The target was 50S ribosomal protein L29, with this sequence: MQIKTNELIEILKNSRTHSLERIKALEINLFKYKQLNTKPPQQLTERIAKHKKKIKTIITLEDELKQSNQENWKF

The starting antibody Fv, numbered sequentially along each chain, was: VH: EVTLKESGPALVKPTQTLTLTCTFSGFFLFFFIIGVGWIRQPPGKALEWLANIYWDDDKLYNPSLKNRLTISKDTSKNQVVLTMTNMDPVDTATYYCARVYFSRLDVWGQGTMVTVSS VL: DIQMTQSPSSLSASVGDRVTITCLASEDIRSWLAWYQQKPGKAPKLLIYAASKLQSGVPSRFSGSGSGTDYTLTISSLQPEDFATYYCQQSFDEILTFGGGTKVEIK

A model of the two together, with the target as the first chain:
Amino acid sequence: MQIKTNELIEILKNSRTHSLERIKALEINLFKYKQLNTKPPQQLTERIAKHKKKIKTIITLEDELKQSNQENWKF
Amino acid sequence: EVTLKESGPALVKPTQTLTLTCTFSGFFLFFFIIGVGWIRQPPGKALEWLANIYWDDDKLYNPSLKNRLTISKDTSKNQVVLTMTNMDPVDTATYYCARVYFSRLDVWGQGTMVTVSS
Amino acid sequence: DIQMTQSPSSLSASVGDRVTITCLASEDIRSWLAWYQQKPGKAPKLLIYAASKLQSGVPSRFSGSGSGTDYTLTISSLQPEDFATYYCQQSFDEILTFGGGTKVEIK
């Protein structure tokens, strides 16, 4: 599969935006557990941490792609 | 050329554990962008997603089945393995593996029929 | 969990007709929606991703539209090879949820 650099940048931007919205939704759920004084599922906190890590990775990739001369990427 | 192929038993008895292997070629798992997923389809019924796995070992399961499912990978063999416990006749379906690309399924295997009966 | 309601469950149409299939999500899925075509005895094939983007190799008579909770697949001029079942699939909450499918039959 080949993807143009500008298409990959757009895909990464959309993925970053998605991860931000997911963090917001997941943090609302986490807050509900705090209000009920109950322990949140471990999967919930792990998911938030995963999205934060994805966002950092995406930002790095976006910066590198914006500086790249390569027109196409093969996956 | 991107290809995926499902392998495993065609017949499983109730309560047994199903193990399915997806062997793929022409691509690699890549961060959280490119992964492999499993989908099933009972005869005459809708598609049902089971699980995804990515290169970073991120795993996502259908919430209604998560207690029965385990997904794993062996990247040296280009294989992804799905295990489903406590099989029941209602689990009779065609099981597909597919390449996951940004949470969409862009290349599918041919599928393998699994029948669960006594 | 996000639920996808697909309508109609089946339809009959003539070659050349404009066909419209609808998916409703139980909550906003931010256009994280794909459409698939499945012919009898075959694996599904991706048609549309990101609600409106055409997958490579898919004929231009297929188009997707919508936002929020309401999404539509349109076939502008139905062809004989378009006899199939169509599925929508959301991925906003990172799990994949399919609609119930729409069987398109040629009159």

All the structures and binding effects described here were predicted, and none was measured.

The first step combined heavy D58Q and Y101W with light R30K and E94Q, and it ranked worse than the starting design. Light E94 had formed salt bridges with target R22 and R47, and heavy D58 with target K54, pairings that a neutral glutamine cannot make. Heavy Y101 had rested against target M1, and light R30 had paired with target E21. The variant could not be placed reliably, so lost charge was only a plausible cause. The start remained the parent sequence.

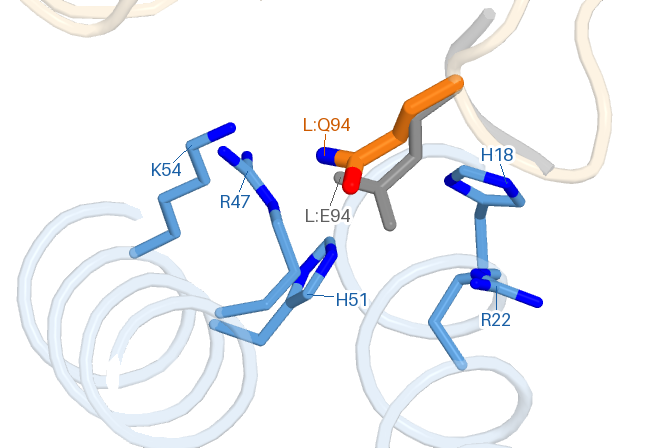
Light E94Q is laid onto the earlier pose near target R22, R47 and H51, with the old side chain gray, the new one orange and target residues blue. Only one of the repeated predictions is pictured each time, with dashes for its possible hydrogen bonds; a bond that most other predictions lack is treated as absent in the text.

Step two made heavy Y101L and F102D, and the design ranked far better. In CDR-H3, the leucine packed against target I11, whereas the tyrosine had met M1. The aspartate hydrogen-bonded to target S15, where the phenylalanine had covered I11 and S15. The whole pose shifted, bringing light W32 against target N14 and T17 and parting heavy D58 from target K54. Leucine against isoleucine is a natural hydrophobic match, but neither mutation was tested alone. Both entered the parent sequence.

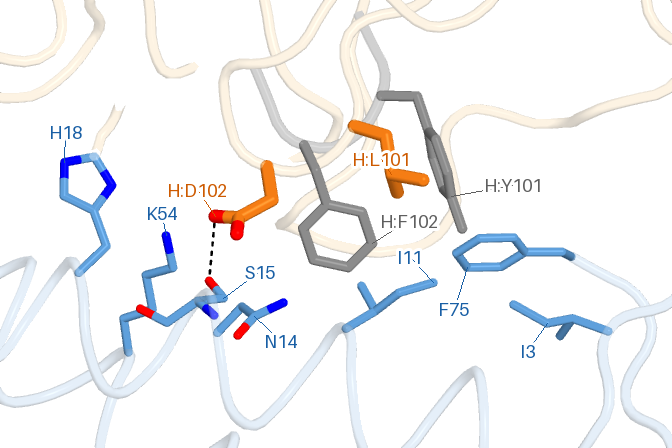
Heavy F102D and Y101L are shown with target I11, N14, S15 and H18.

Next came heavy D58K with light E94K, a pair predicted to be strongly deleterious. In the parent sequence both acids formed salt bridges with target R47, and light E94 also engaged target R22 and H51. No dependable pose emerged, but lysines here would presumably have been repelled by that basic patch. Neither was kept.

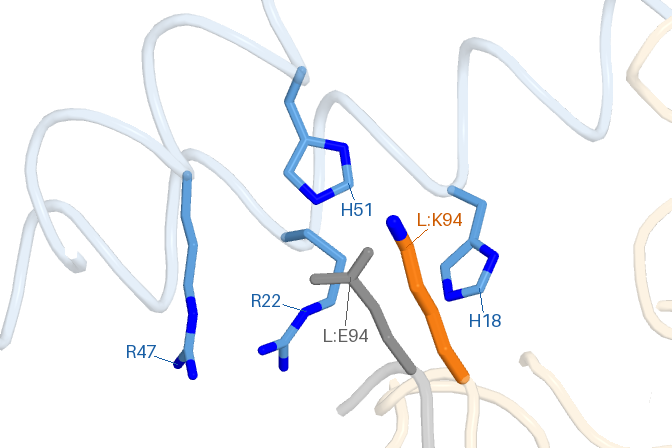
Light E94K appears beside target H18, R22, R47 and H51.

Step four, heavy I34V and D58E with light D93N and E94T, ranked far worse and was dropped. Heavy I34 had made no stable contact, light D93 had only grazed target R22, and heavy D58E preserved its charge. Suspicion therefore fell on light E94T, since threonine is short and cannot form salt bridges with the target's arginines. With four mutations and an uncertain pose, that remained an inference.

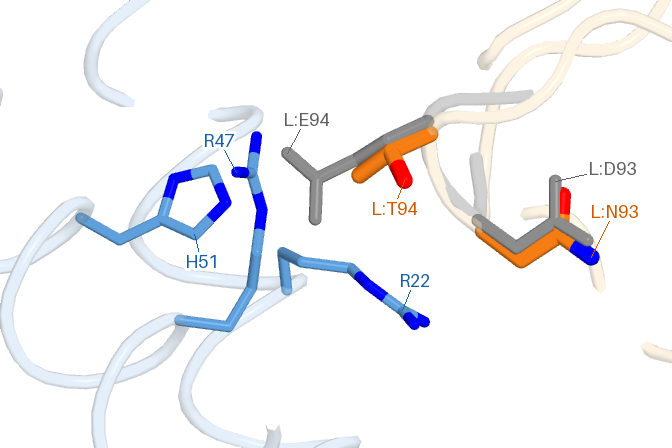
Light E94T and D93N are overlaid on the earlier pose, with target R22, R47 and H51.

With heavy F30Y and I33Q, the fifth step left the design less likely to bind, by the model. The tyrosine lost a faint contact with target F75. The glutamine hydrogen-bonded to target S15 and K54, which the isoleucine had only brushed. Meanwhile, heavy D102 lost its own bond to target S15, and heavy F32 came off target K54. The new polar contacts may simply have displaced existing ones, and the parent sequence stood.

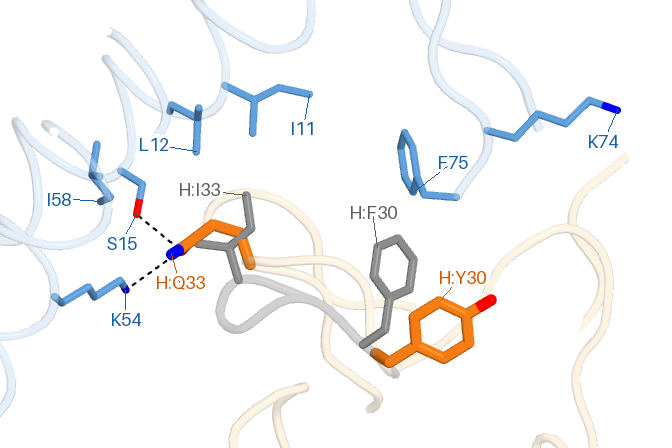
Heavy I33Q and F30Y are drawn with target I11, S15, K54 and F75.

Step six brought heavy D56N, L60R and S103D together with light Y49F, and it ranked worse. In CDR-H2, the asparagine gave up a salt bridge to target K50, while the new arginine put a positive charge near that same lysine. Heavy D58 switched its salt bridge from target R47 to K50. The other two mutated sites had made only marginal contacts, so a less acidic loop facing a basic surface seemed the likeliest explanation. The set was discarded.

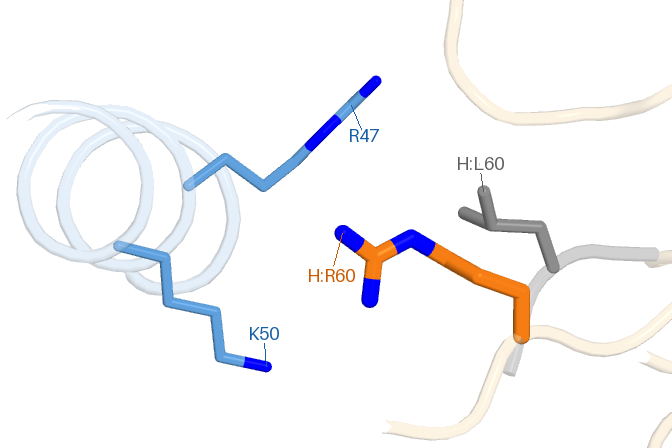
Heavy L60R is shown alongside target R47 and K50.

In step seven, heavy D58E and D102Q were predicted to be neutral. The longer acid at heavy 58 paired with target K54 instead of R47. The glutamine kept a hydrogen bond to target S15 and also reached the backbone of I11. Each site thus retained its kind of interaction, which may explain the even result. The parent sequence did not change.

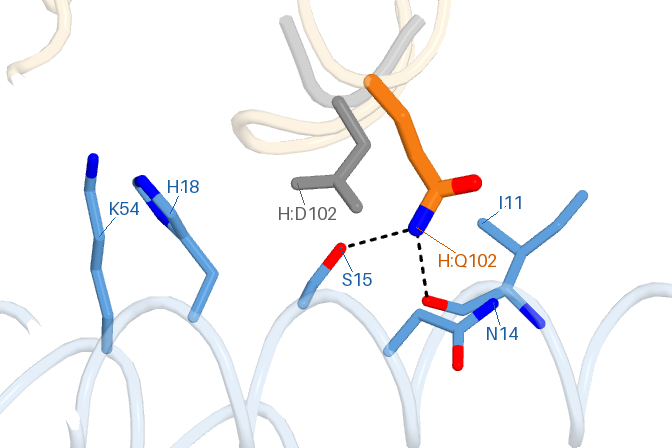
Heavy D102Q appears among target I11, N14, S15 and H18.

The eighth step paired heavy S103G with light K53R and ranked about the same, so neither was adopted. The serine had only skimmed target H18, leaving little for glycine to lose. Light K53 had formed a salt bridge with target E10, whereas the arginine merely brushed N14. Either that bridge mattered little, or new packing of light F92 on target H18 helped offset its loss.

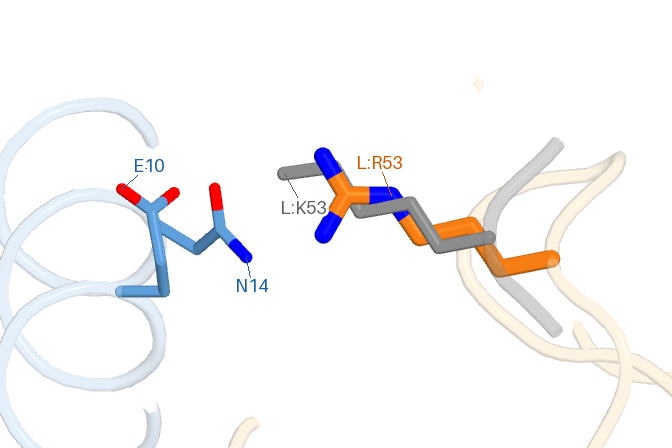
Light K53R is pictured with target E10 and N14.

After heavy I34L and D102N in step nine, the design was about as likely to bind as before, by the model. Neither side chain at heavy 34 held on to the target. The asparagine stayed against target S15 and hydrogen-bonded to the backbone of I11. Together with the earlier glutamine, this suggested that heavy 102 did not need a negative charge. The parent sequence was retained.

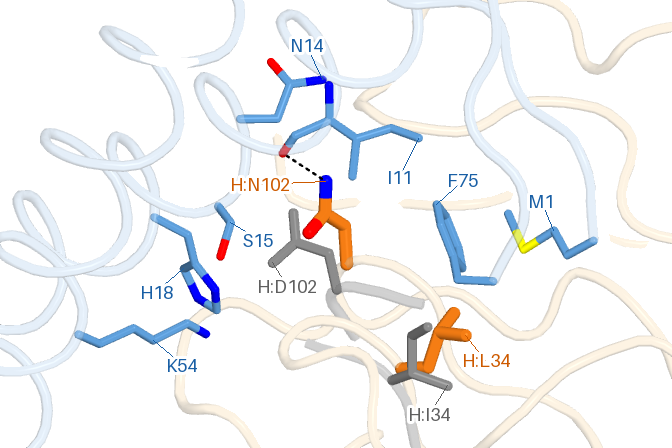
Heavy D102N and I34L are displayed with target I11, S15 and F75.

Step ten introduced heavy F32Y, D58S and D102G with light F92D, and it ranked far worse. Heavy F32 had lain against target K54, T57, I58 and L61, a largely nonpolar contact that might not welcome a hydroxyl. Light F92 had covered target E21, R22 and A25, where aspartate would offer less surface and put acid near acid. The other mutations removed the side chains bonded to target R47 and S15. Without a trustworthy pose these possible costs could not be separated, and all four mutations were dropped.

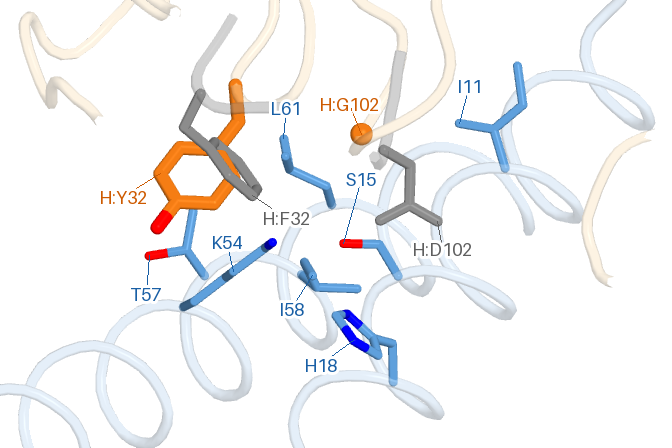
Heavy F32Y and D102G are shown with target S15, K54, T57, I58 and L61.

Heavy D58K returned in step eleven, now with light I95L, and the pair was predicted to be deleterious. Light 95 made no lasting contact before or after. The lysine lost the salt bridge to target R47 and sat near the like charge of target K54, while heavy D56 lost its pairing with target K50. This variant was also set aside, though its milder decline suggested that light E94K had added to the damage in step three.

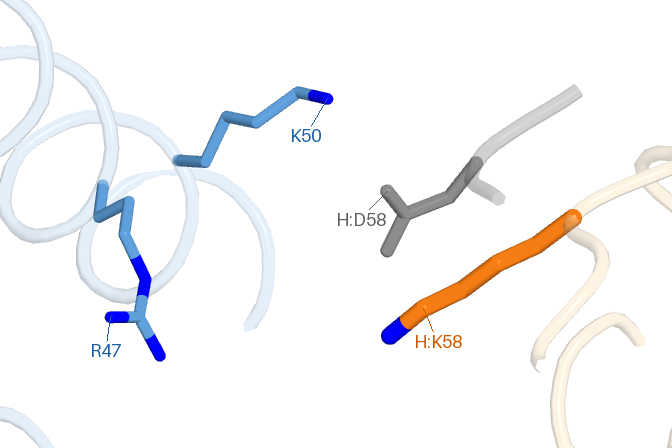
Heavy D58K is drawn next to target R47 and K50.

Step twelve, light F92M and E94I, made binding far less likely, by the model. Methionine kept hydrophobic character but removed the flat ring that had lain over target E21, R22 and A25. Isoleucine could offer neither salt bridges to target R22 and R47 nor a hydrogen bond to H51. The pose was unresolved, but hydrophobic bulk appeared a poor substitute for that polar network. Both mutations were left behind.

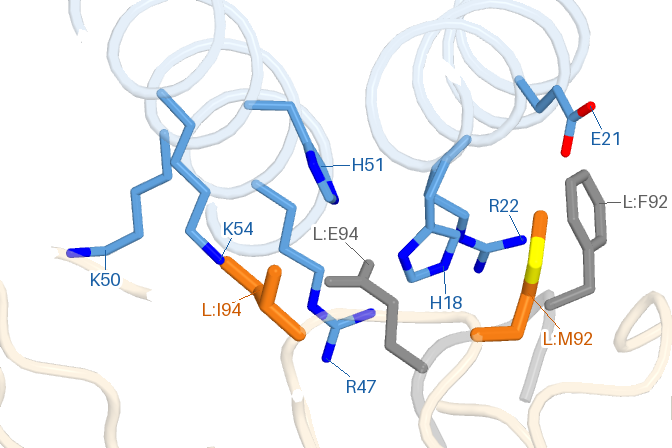
Light F92M and E94I appear with target E21, R22, R47 and H51.

In step thirteen, heavy D102G with light E94K ranked far worse. Glycine removed the side chain that had hydrogen-bonded to target S15, and lysine again reversed the charge facing target R22 and R47. The antibody found no settled position. Repulsion was a reasonable guess, although a more flexible CDR-H3 could also have contributed. The parent sequence stayed as it was.

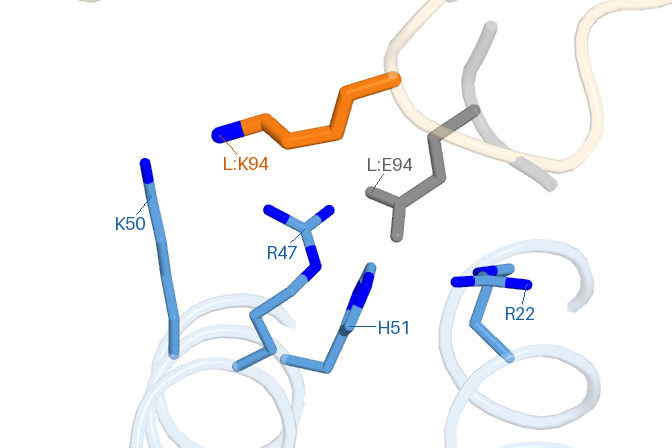
Light E94K is shown among target R22, R47, K50 and H51.

Step fourteen changed the heavy chain by F30Y, D58Y, R99I and R104Y, a combination predicted to be deleterious. The tyrosine at heavy 58 still leaned on target K50 but could not keep the salt bridge to R47. The other three positions had made little or no contact and gained none, while light E94 lost its packing against target R22. This again hinted that charge mattered at heavy 58, and nothing was carried forward.

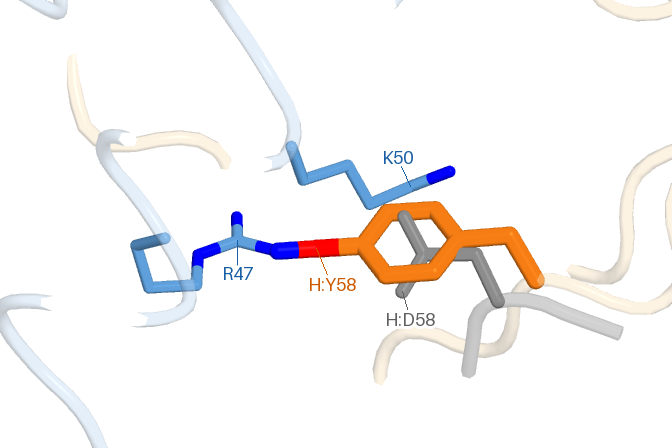
Heavy D58Y is pictured beside target R47 and K50.

Step fifteen made heavy G26L and F28P in CDR-H1, and the design ranked better. The leucine only grazed target M1 and F75, as the glycine had, and the proline lost the phenylalanine's slight touch on F75. Elsewhere, heavy R99 settled against target F75 and heavy V2 left target M1. These contacts did not clearly explain the gain, though both mutations restrict the backbone and may have steadied the loop. Both joined the parent sequence.

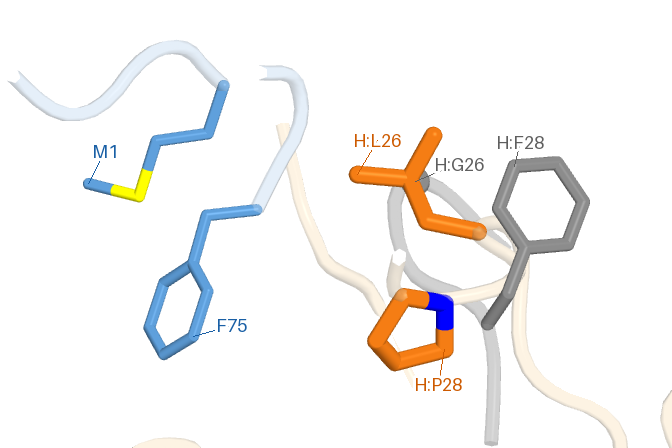
Heavy F28P and G26L are shown near target M1 and F75, with the old binder laid onto the new pose.

In step sixteen, heavy I34L, L60I, D102F and S103D were together predicted to be beneficial. The restored phenylalanine traded a hydrogen bond, which in this parent sequence went to target N14, for packing across target N14, S15 and H18. Heavy 34 lost contact with target F75, heavy 103 slipped away from target H18, and heavy 60 still only brushed target R47. Light R30 regained its salt bridge to target E21. A broad ring against the helix was an appealing explanation, but it was not isolated. This variant became the parent sequence.

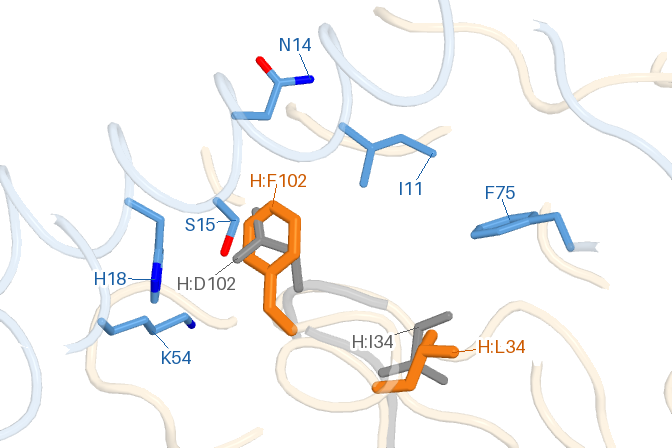
Heavy D102F and I34L are drawn with target N14, S15, H18 and F75.

Step seventeen combined heavy P28Q and R99Y with light S91H and E94Y, and it ranked far worse. In the parent sequence, heavy P28 now lay against target K74 and F75, heavy R99 lightly touched that same F75, and the backbone of light S91 hydrogen-bonded to target H18. No reliable pose was found, as with every other variant that removed light E94 from its partners, target R22, R47 and H51. These mutations were rejected.

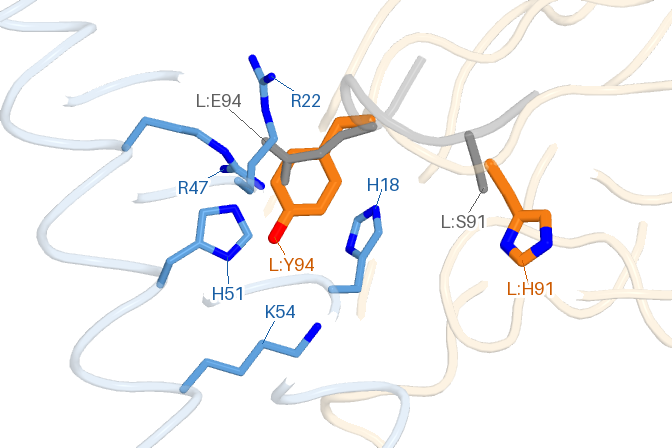
Light E94Y and S91H are superimposed on the earlier pose, with target H18, R22, R47 and H51.

The best design overall came from step sixteen and ranked far better than the start. It carried heavy G26L, F28P, I34L, L60I, Y101L and S103D with an unchanged light chain, and its interface was predicted with confidence.

Its sequence was: VH: EVTLKESGPALVKPTQTLTLTCTFSLFPLFFFILGVGWIRQPPGKALEWLANIYWDDDKIYNPSLKNRLTISKDTSKNQVVLTMTNMDPVDTATYYCARVLFDRLDVWGQGTMVTVSS VL: DIQMTQSPSSLSASVGDRVTITCLASEDIRSWLAWYQQKPGKAPKLLIYAASKLQSGVPSRFSGSGSGTDYTLTISSLQPEDFATYYCQQSFDEILTFGGGTKVEIK

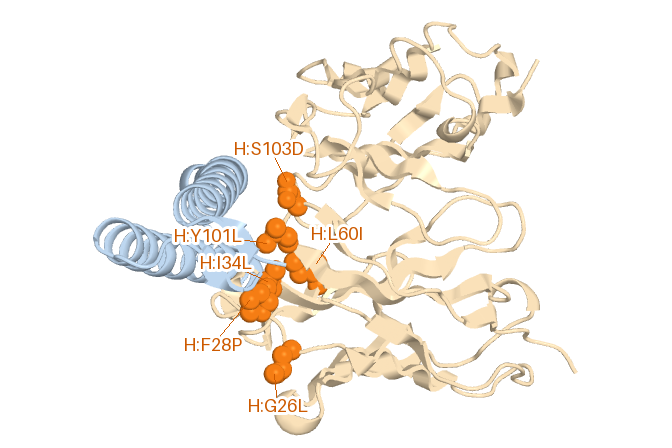
The whole final complex shows the target in pale blue and the binder in pale orange, with side chains that differ from the start as orange spheres.

So what did this target want from a binder? The predictions most consistently favored acids facing its basic patch: glutamate at light 94 for target R22, R47 and H51, and an acid at heavy 58, where aspartate finally paired with target R47 and K50. That lesson came from recurring patterns, since no mutation was made alone.

The predictions also favored hydrophobic packing along the target's helices. Heavy L101 met target I11, heavy F32 covered target K54, T57 and I58, and light W32 and F92 lay along the stretch from target N14 to A25. Heavy 102 accepted several polar side chains, though the best design placed phenylalanine there, against target N14, S15 and H18. Heavy P28 and F30 covered the target's tail from W73 to F75, while light R30 and K53 supplied positive partners for target E21 and E10.

The things to avoid, by these predictions, were neutral or positive replacements at light 94 and heavy 58, added positive charge near target K50 and K54, and, less certainly, glycine at heavy 102 or loss of the aromatic ring at light 92.